# Mutations in a minibinder directed at a YdaT domain protein

The target is a bacterial toxin YdaT domain-containing protein from Enterobacteriaceae, or possibly one domain of it.

Target sequence: MIIRHENIRCALLAWAAESSQEFVASAIAAAYLDLGGHELPLIRITDPVSQRHESWRNQQNIFHRWLSGETPEQRRKIQLLLPAISEEIPPLLRLRMEFADSIEYRAVIRAREELNRAFDDLLRAVLSGTGGRQADRARDGPATLRQGNP

Starting minibinder, 92 residues: MESPEDAIREYLRIVEELKAAGYTAEEIEMELSALAEREGLEAGFLDVEDAEGYVGPEPHAIHPNPDSPRGAYYARVQVDDEDLVLRVAPRQ

Predicted structure:
Amino acid sequence: MIIRHENIRCALLAWAAESSQEFVASAIAAAYLDLGGHELPLIRITDPVSQRHESWRNQQNIFHRWLSGETPEQRRKIQLLLPAISEEIPPLLRLRMEFADSIEYRAVIRAREELNRAFDDLLRAVLSGTGGRQADRARDGPATLRQGNP
Amino acid sequence: MESPEDAIREYLRIVEELKAAGYTAEEIEMELSALAEREGLEAGFLDVEDAEGYVGPEPHAIHPNPDSPRGAYYARVQVDDEDLVLRVAPRQ
Repeated sequence: MIIRHENIRCALLAWAAESSQEFVASAIAAAYLDLGGHELPLIRITDPVSQRHESWRNQQNIFHRWLSGETPEQRRKIQLLLPAISEEIPPLLRLRMEFADSIEYRAVIRAREELNRAFDDLLRAVLSGTGGRQADRARDGPATLRQGNP
Repeated sequence: MESPEDAIREYLRIVEELKAAGYTAEEIEMELSALAEREGLEAGFLDVEDAEGYVGPEPHAIHPNPDSPRGAYYARVQVDDEDLVLRVAPRQ
């Protein structure tokens, strides 16, 4: 399976956004080395306090030297990391990365977005209908909402 | 937000100042990265091989990368015995 650099970049940035670049870089470095990687100058981080320098270097290599993918060599280096990325990245981000260019996957993503909007519309309708206007400047104490079966 | 082209000119001057003050390449990169972030930019060093074909041999000559959709600029620098390429681009 060929995964375009841009899809890898988007997935790693999303993963770092829900965690940190430090965590992501350390996880990728460890997996890369465990898989027998030797070309790239990544360093296993076993003690982040004593290895702050090495941890920062891993982050800079992955997120700032290679991930931009502006040159063929940068893209090649990220492709060398792909097995390690695939092992460590959260499953939903891995799926997005692997199938981002699929017509079928894009159709599923559009359908999910439509479903999410429908839930948002429902929530707004419920909140508007159940009390947003009546609860403004609320009274102390009593519940004004009906309880019971429809 | 600072323009990447204007910023790389200033950052080259900062590289030379910090070299003269005895800073290592990594320390200089950390300072530039922090400064760039405050200015809405990214800055850091690439290995020369990563920028092959995009930067010439002349130190501090500024080169846009025409293949960069983000508008990255490169300049060759030397810190101690290490040849590097300073990259500045808008933050992604």

The site is largely helical, presenting the target's W56, R57, Q60, H64 and R65, then loop residues E70 and T71, followed by E73, Q74 and K77. All structures and binding outcomes here are predictions, with no measured affinities behind them.

Each mutant is built on and compared with the running best, initially the starting design. Mutated positions belong to the binder, and the residues they contact belong to the target.

## F to I at position 45

F45, in the first strand, hydrogen-bonds to R65 through its backbone. With isoleucine, predicted affinity decreases. That bond survives, but the binder's D47 loses its salt bridge to R65 and its E26 a hydrogen bond to H53, while its E29 gains one to Q60. The phenyl ring may help position the strand.

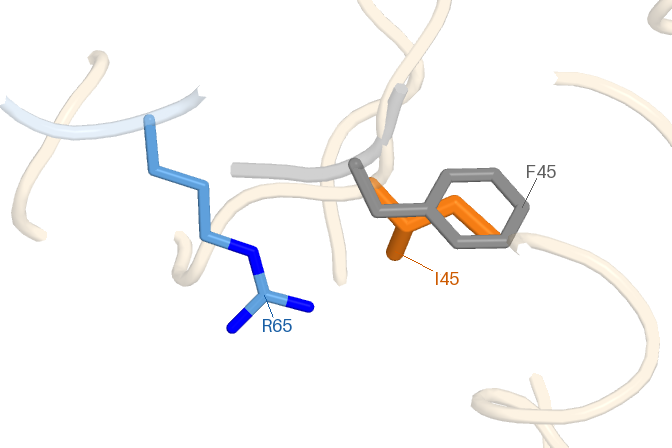
F to I at position 45 beside target R65, with the old side chain gray, the new one orange and target residues blue. The close-ups each come from a single predicted structure, whose polar contacts are dashed; the discussion ignores those that don't recur across predictions.

## A to I at position 51

The loop residue A51 only grazes T71. The mutant underperforms in silico. Isoleucine makes no closer contact, and packing is lost between binder E26 and target W56 and between binder D50 and target Q74. The extra bulk may shift the pose.

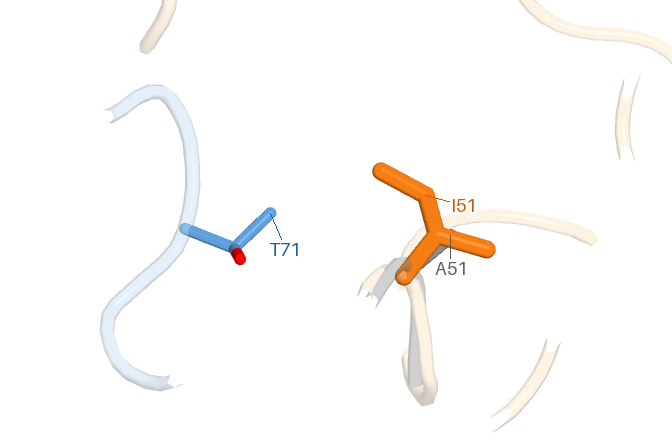
A to I at position 51, with target T71.

## E to R at position 29

E29, in the second helix, forms a salt bridge with R65. Reversing its charge gives a much poorer predicted binder. Arginine hydrogen-bonds to Q60 but cannot pair with R65, which it probably repels.

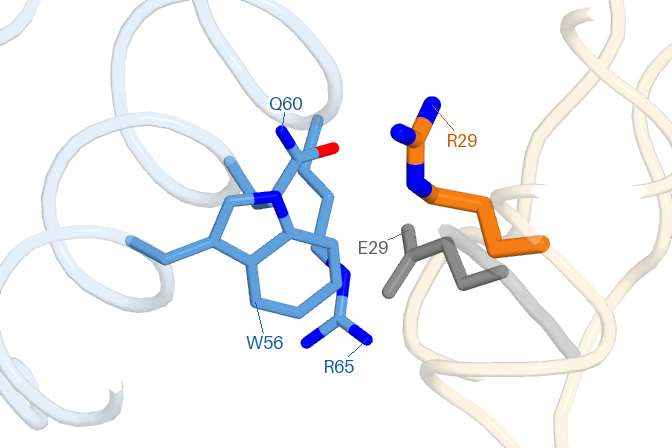
E to R at position 29, with target W56, Q60 and R65.

## F to L at position 45

Leucine now replaces the phenylalanine whose backbone binds R65. This is predicted to destabilize the complex. The hydrogen bond again persists, so the contacts leave the decline unexplained.

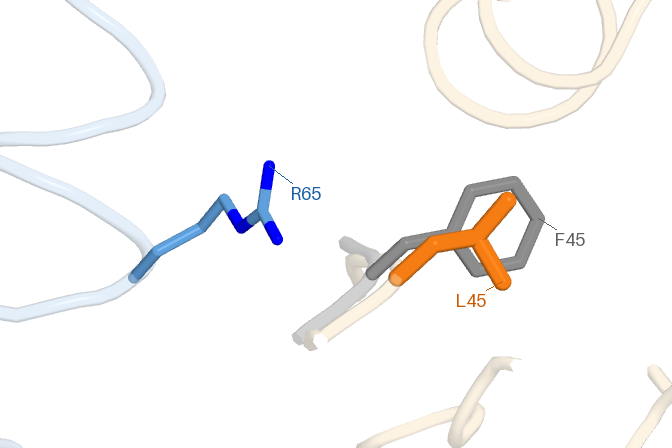
F to L at position 45, with target R65.

## L to A at position 46

L46, in the first strand, rests against R65. Predicted affinity decreases sharply with alanine, and no reliable pose emerges. A methyl group is probably too small to cover the arginine's aliphatic stem.

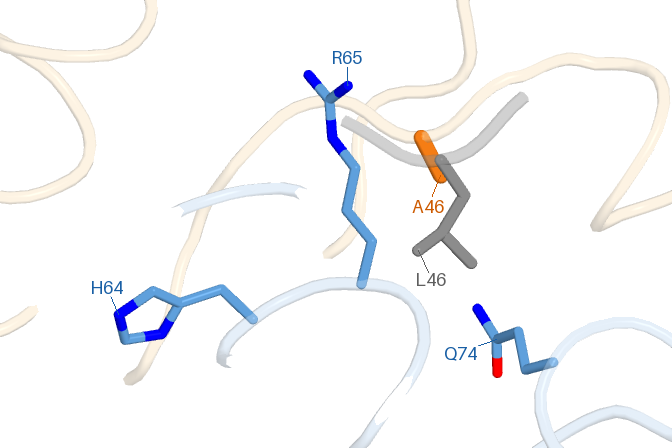
L to A at position 46, with target H64, R65 and Q74.

## D to Y at position 47, E to L at position 49 and Q to R at position 92

All three lie in loops. D47 forms salt bridges with R65 and K77, E49 pairs with K77 near the like-charged E73, and Q92 brushes R9. The mutant is a poorer predicted binder. Y47 lies against R65 and hydrogen-bonds to it, L49 scarcely reaches E73, and R92 finds no stable partner. The lost salt bridges may be responsible, though no mutation is isolated.

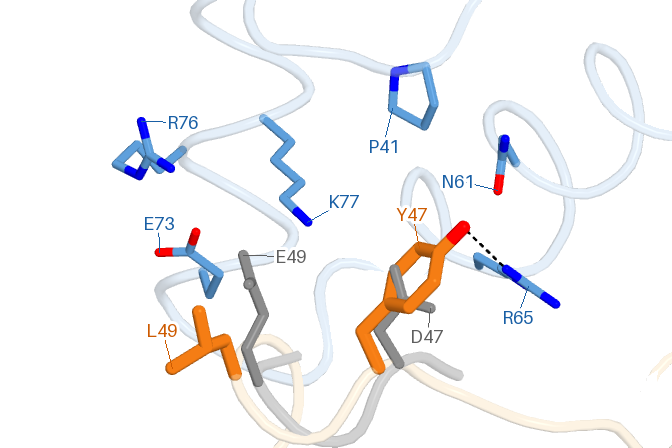
D to Y at position 47 and E to L at position 49, with target residues including R65, E73 and K77.

## E to Q at position 29, E to D at position 49 and Y to F at position 54

E29 pairs with R65, E49 pairs with K77, and the loop residue Y54 lies against T71 and P72. Together the mutations underperform severely in silico. Each is chemically modest, and without a dependable pose their effects cannot be separated.

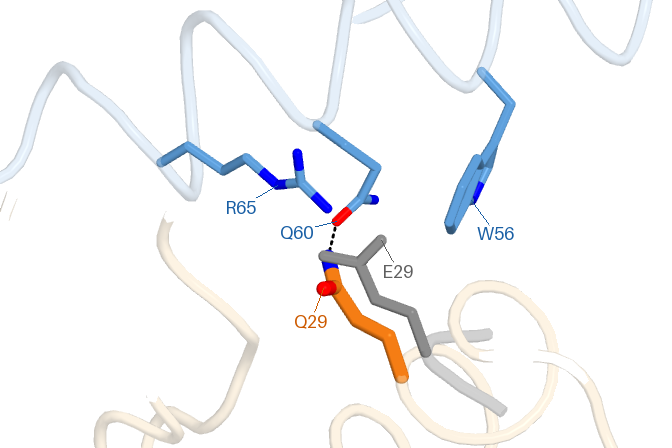
E to Q at position 29, with target W56, Q60 and R65.

## L to M at position 46, D to S at position 50 and N to L at position 65

L46 contacts R65, and the binder's N65 hydrogen-bonds to the E70 backbone. D50 binds T71 through its backbone, touches Q74 and pairs with K77 near E73. Predicted affinity decreases. M46 keeps its packing, L65 rests on E70, and S50 hydrogen-bonds to both T71 and K77. Salt bridges from binder positions 47, 49 and 50 disappear, perhaps outweighing new contacts elsewhere.

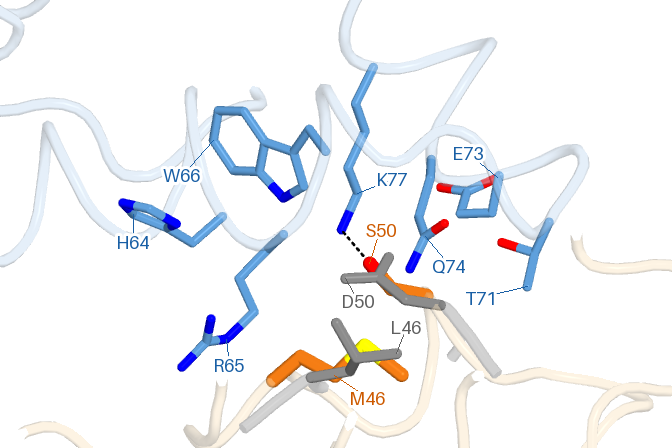
D to S at position 50 and L to M at position 46, with target residues including R65, T71 and K77.

## E to Q at position 29

This mutation alone neutralizes the glutamate paired with R65. It is predicted to destabilize the complex. Glutamine hydrogen-bonds to Q60 but forfeits the salt bridge. Because the two side chains are similar in size, charge is the likely difference.

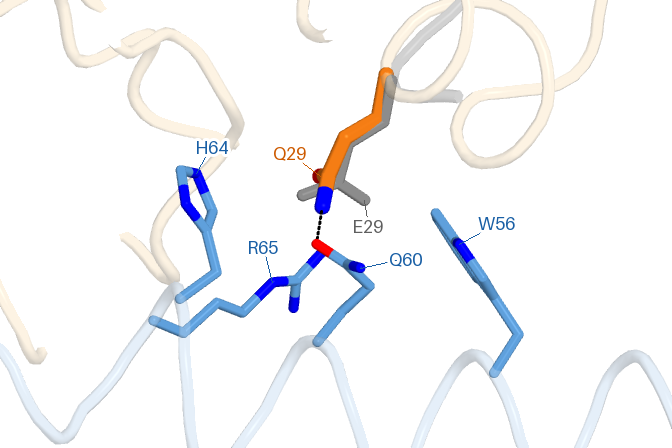
E to Q at position 29, with target W56, Q60, H64 and R65.

## A to R at position 21, E to D at position 29 and Y to L at position 54

A21, in the first helix, has no consistent target contact, whereas E29 pairs with R65 and Y54 covers T71 and P72. The result is a far poorer predicted binder. No trustworthy pose is available to show which mutation matters.

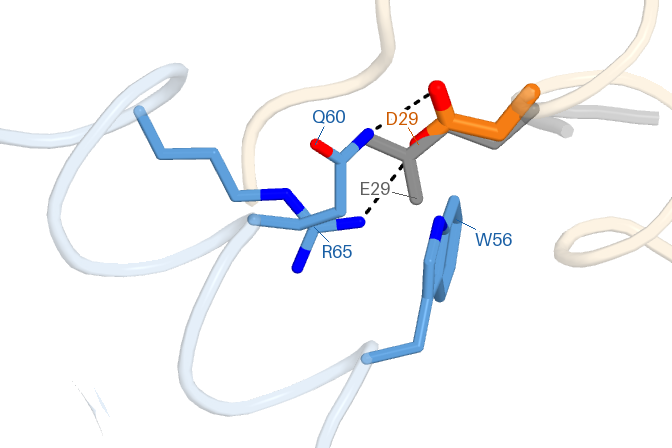
E to D at position 29, with target W56, Q60 and R65.

## Y to L at position 54

Here only the tyrosine against T71 and P72 changes. The mutant outperforms in silico and becomes the running best, so this mutation alone does not explain the preceding result. Leucine keeps the T71 contact but leaves P72. The binder's E29 gains a hydrogen bond to Q60, and its R70 gains contacts with target E6 and R9, although its D50 and N65 each lose a contact. The smaller side chain may let the binder settle more favorably.

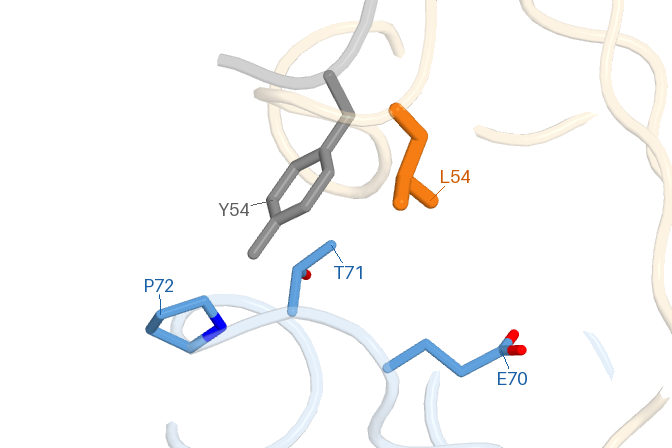
Y to L at position 54, with target E70, T71 and P72.

## E to Q at position 49, Y to F at position 74 and R to H at position 87

E49 pairs with K77. From the second and third strands, the binder's Y74 hydrogen-bonds to the target's E70 and R87 forms a salt bridge with it. Predicted affinity decreases steeply, leaving no credible pose. Removing both the hydroxyl and the guanidinium plausibly deprives E70 of its partners, but position 49 may also contribute.

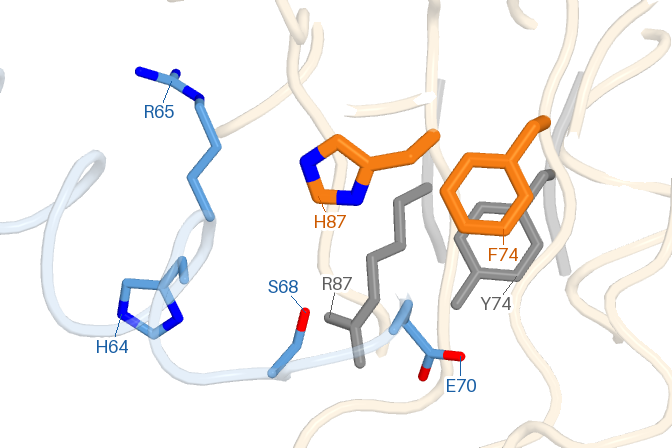
R to H at position 87 and Y to F at position 74, with target H64, R65, S68 and E70.

## E to D at position 29

In the running best, E29 touches W56, hydrogen-bonds to Q60 and pairs with R65. Aspartate is predicted to destabilize the complex greatly, and the pose becomes uncertain. The charge is unchanged, so the shorter side chain may fall short of its partners in this background.

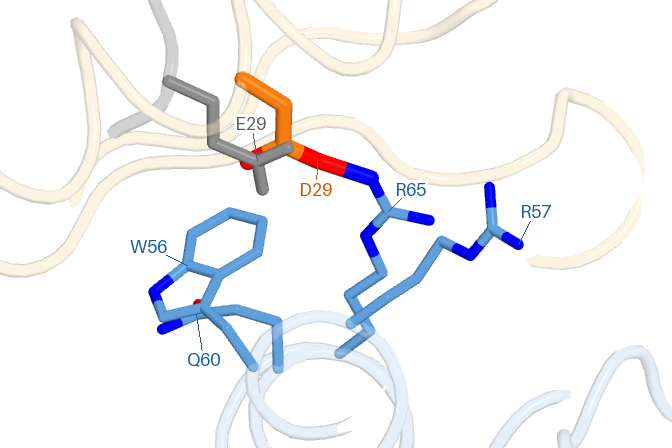
E to D at position 29, with target W56, R57, Q60 and R65.

## F to I at position 45

With L54 in place, F45 still binds R65 through its backbone. Isoleucine underperforms by a wide margin in silico. That bond remains, and the backbones of binder A43 and D50 gain hydrogen bonds to target Q60 and Q74, respectively. The contacts do not account for the loss.

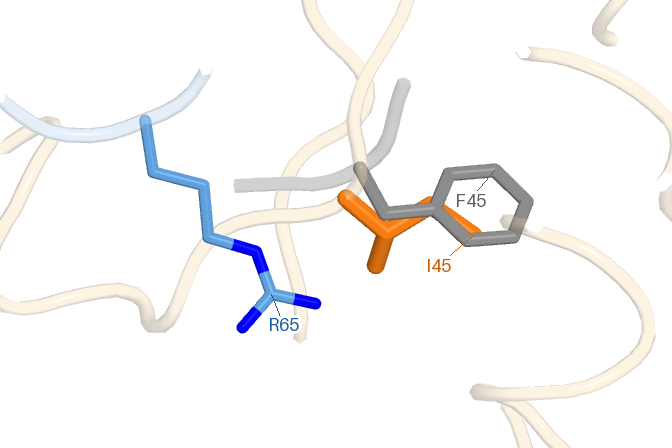
F to I at position 45, beside target R65.

## G to A at position 44, R to N at position 70 and R to P at position 91

G44, in the first strand, just reaches Q60, and R91 has no lasting contact. The binder's loop residue R70 pairs with E6, binds the S68 backbone and lies against E70 and the like-charged R9. The mutant is a better predicted binder, and all three mutations carry forward. A44 packs against H64, and the binder's A43 backbone hydrogen-bonds to Q60, while N70 and P91 make no steady contact. A firmer strand or relief of repulsion from R9 could contribute, but neither is isolated.

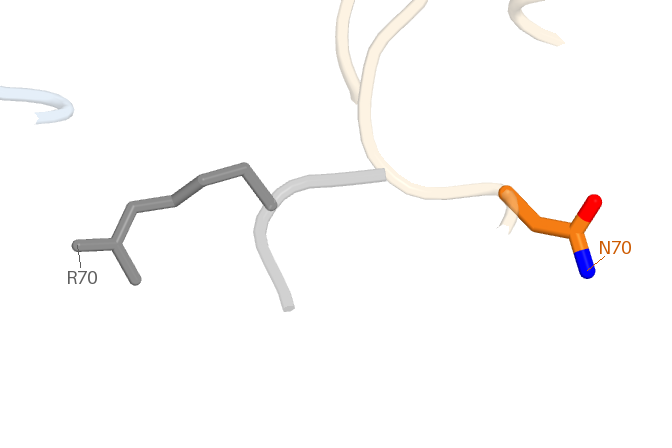
R to N at position 70, with the old binder superimposed on the new pose and no target residue near enough to draw.

## E to D at position 29

E29 now rests against W56 and Q60, hydrogen-bonds to Q60 and pairs with R65. Predicted affinity increases with aspartate, and the mutation is kept. D29 retains the W56 contact, hydrogen bond and salt bridge, although its packing on Q60 lapses, as does that of binder E26 on target H53. The three preceding mutations presumably allow a pose that suits the shorter acid, reversing its earlier effect.

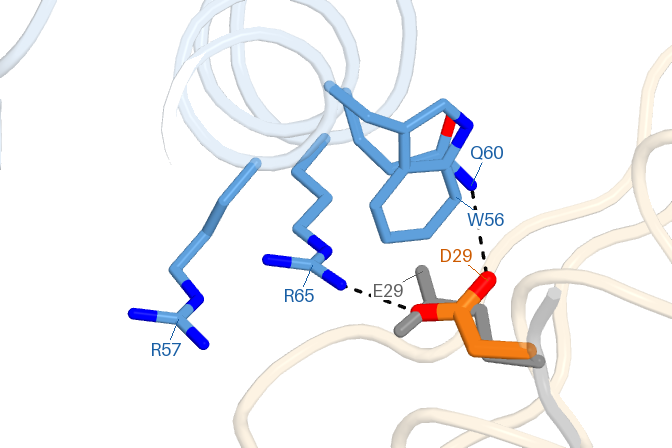
E to D at position 29, among target W56, R57, Q60 and R65.

## The final design and what the target favors

This last mutant is the best overall. It carries D29, A44, L54, N70 and P91, has a confidently modelled interface, and is a far better predicted binder than the start.

Final sequence: MESPEDAIREYLRIVEELKAAGYTAEEIDMELSALAEREGLEAAFLDVEDAEGLVGPEPHAIHPNPDSPNGAYYARVQVDDEDLVLRVAPPQ

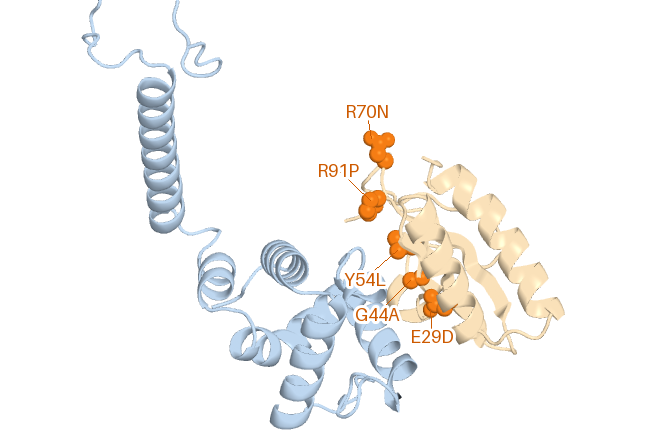
The final complex, with the target pale blue, the binder pale orange and side chains that differ from the start as orange spheres.

The predictions favor an interface organized around the target's R65. It wants an acid at binder position 29, with its length matched to the background, a substantial hydrophobic side chain at 46, and phenylalanine at 45, even though that residue binds through its backbone. Leucine is preferred to tyrosine at 54, against target T71.

The final model also places binder E26 against target R57, M30 against W56, A44 against H64, and D50 against K77. The binder's N65, Y74 and R87 supply polar partners for the target's E70. These residues are worth retaining, although none is tested alone.

The predictions disfavor a neutral or positive residue at 29, isoleucine or leucine at 45, alanine at 46, isoleucine at 51, and combinations that strip the partners from target K77 or E70.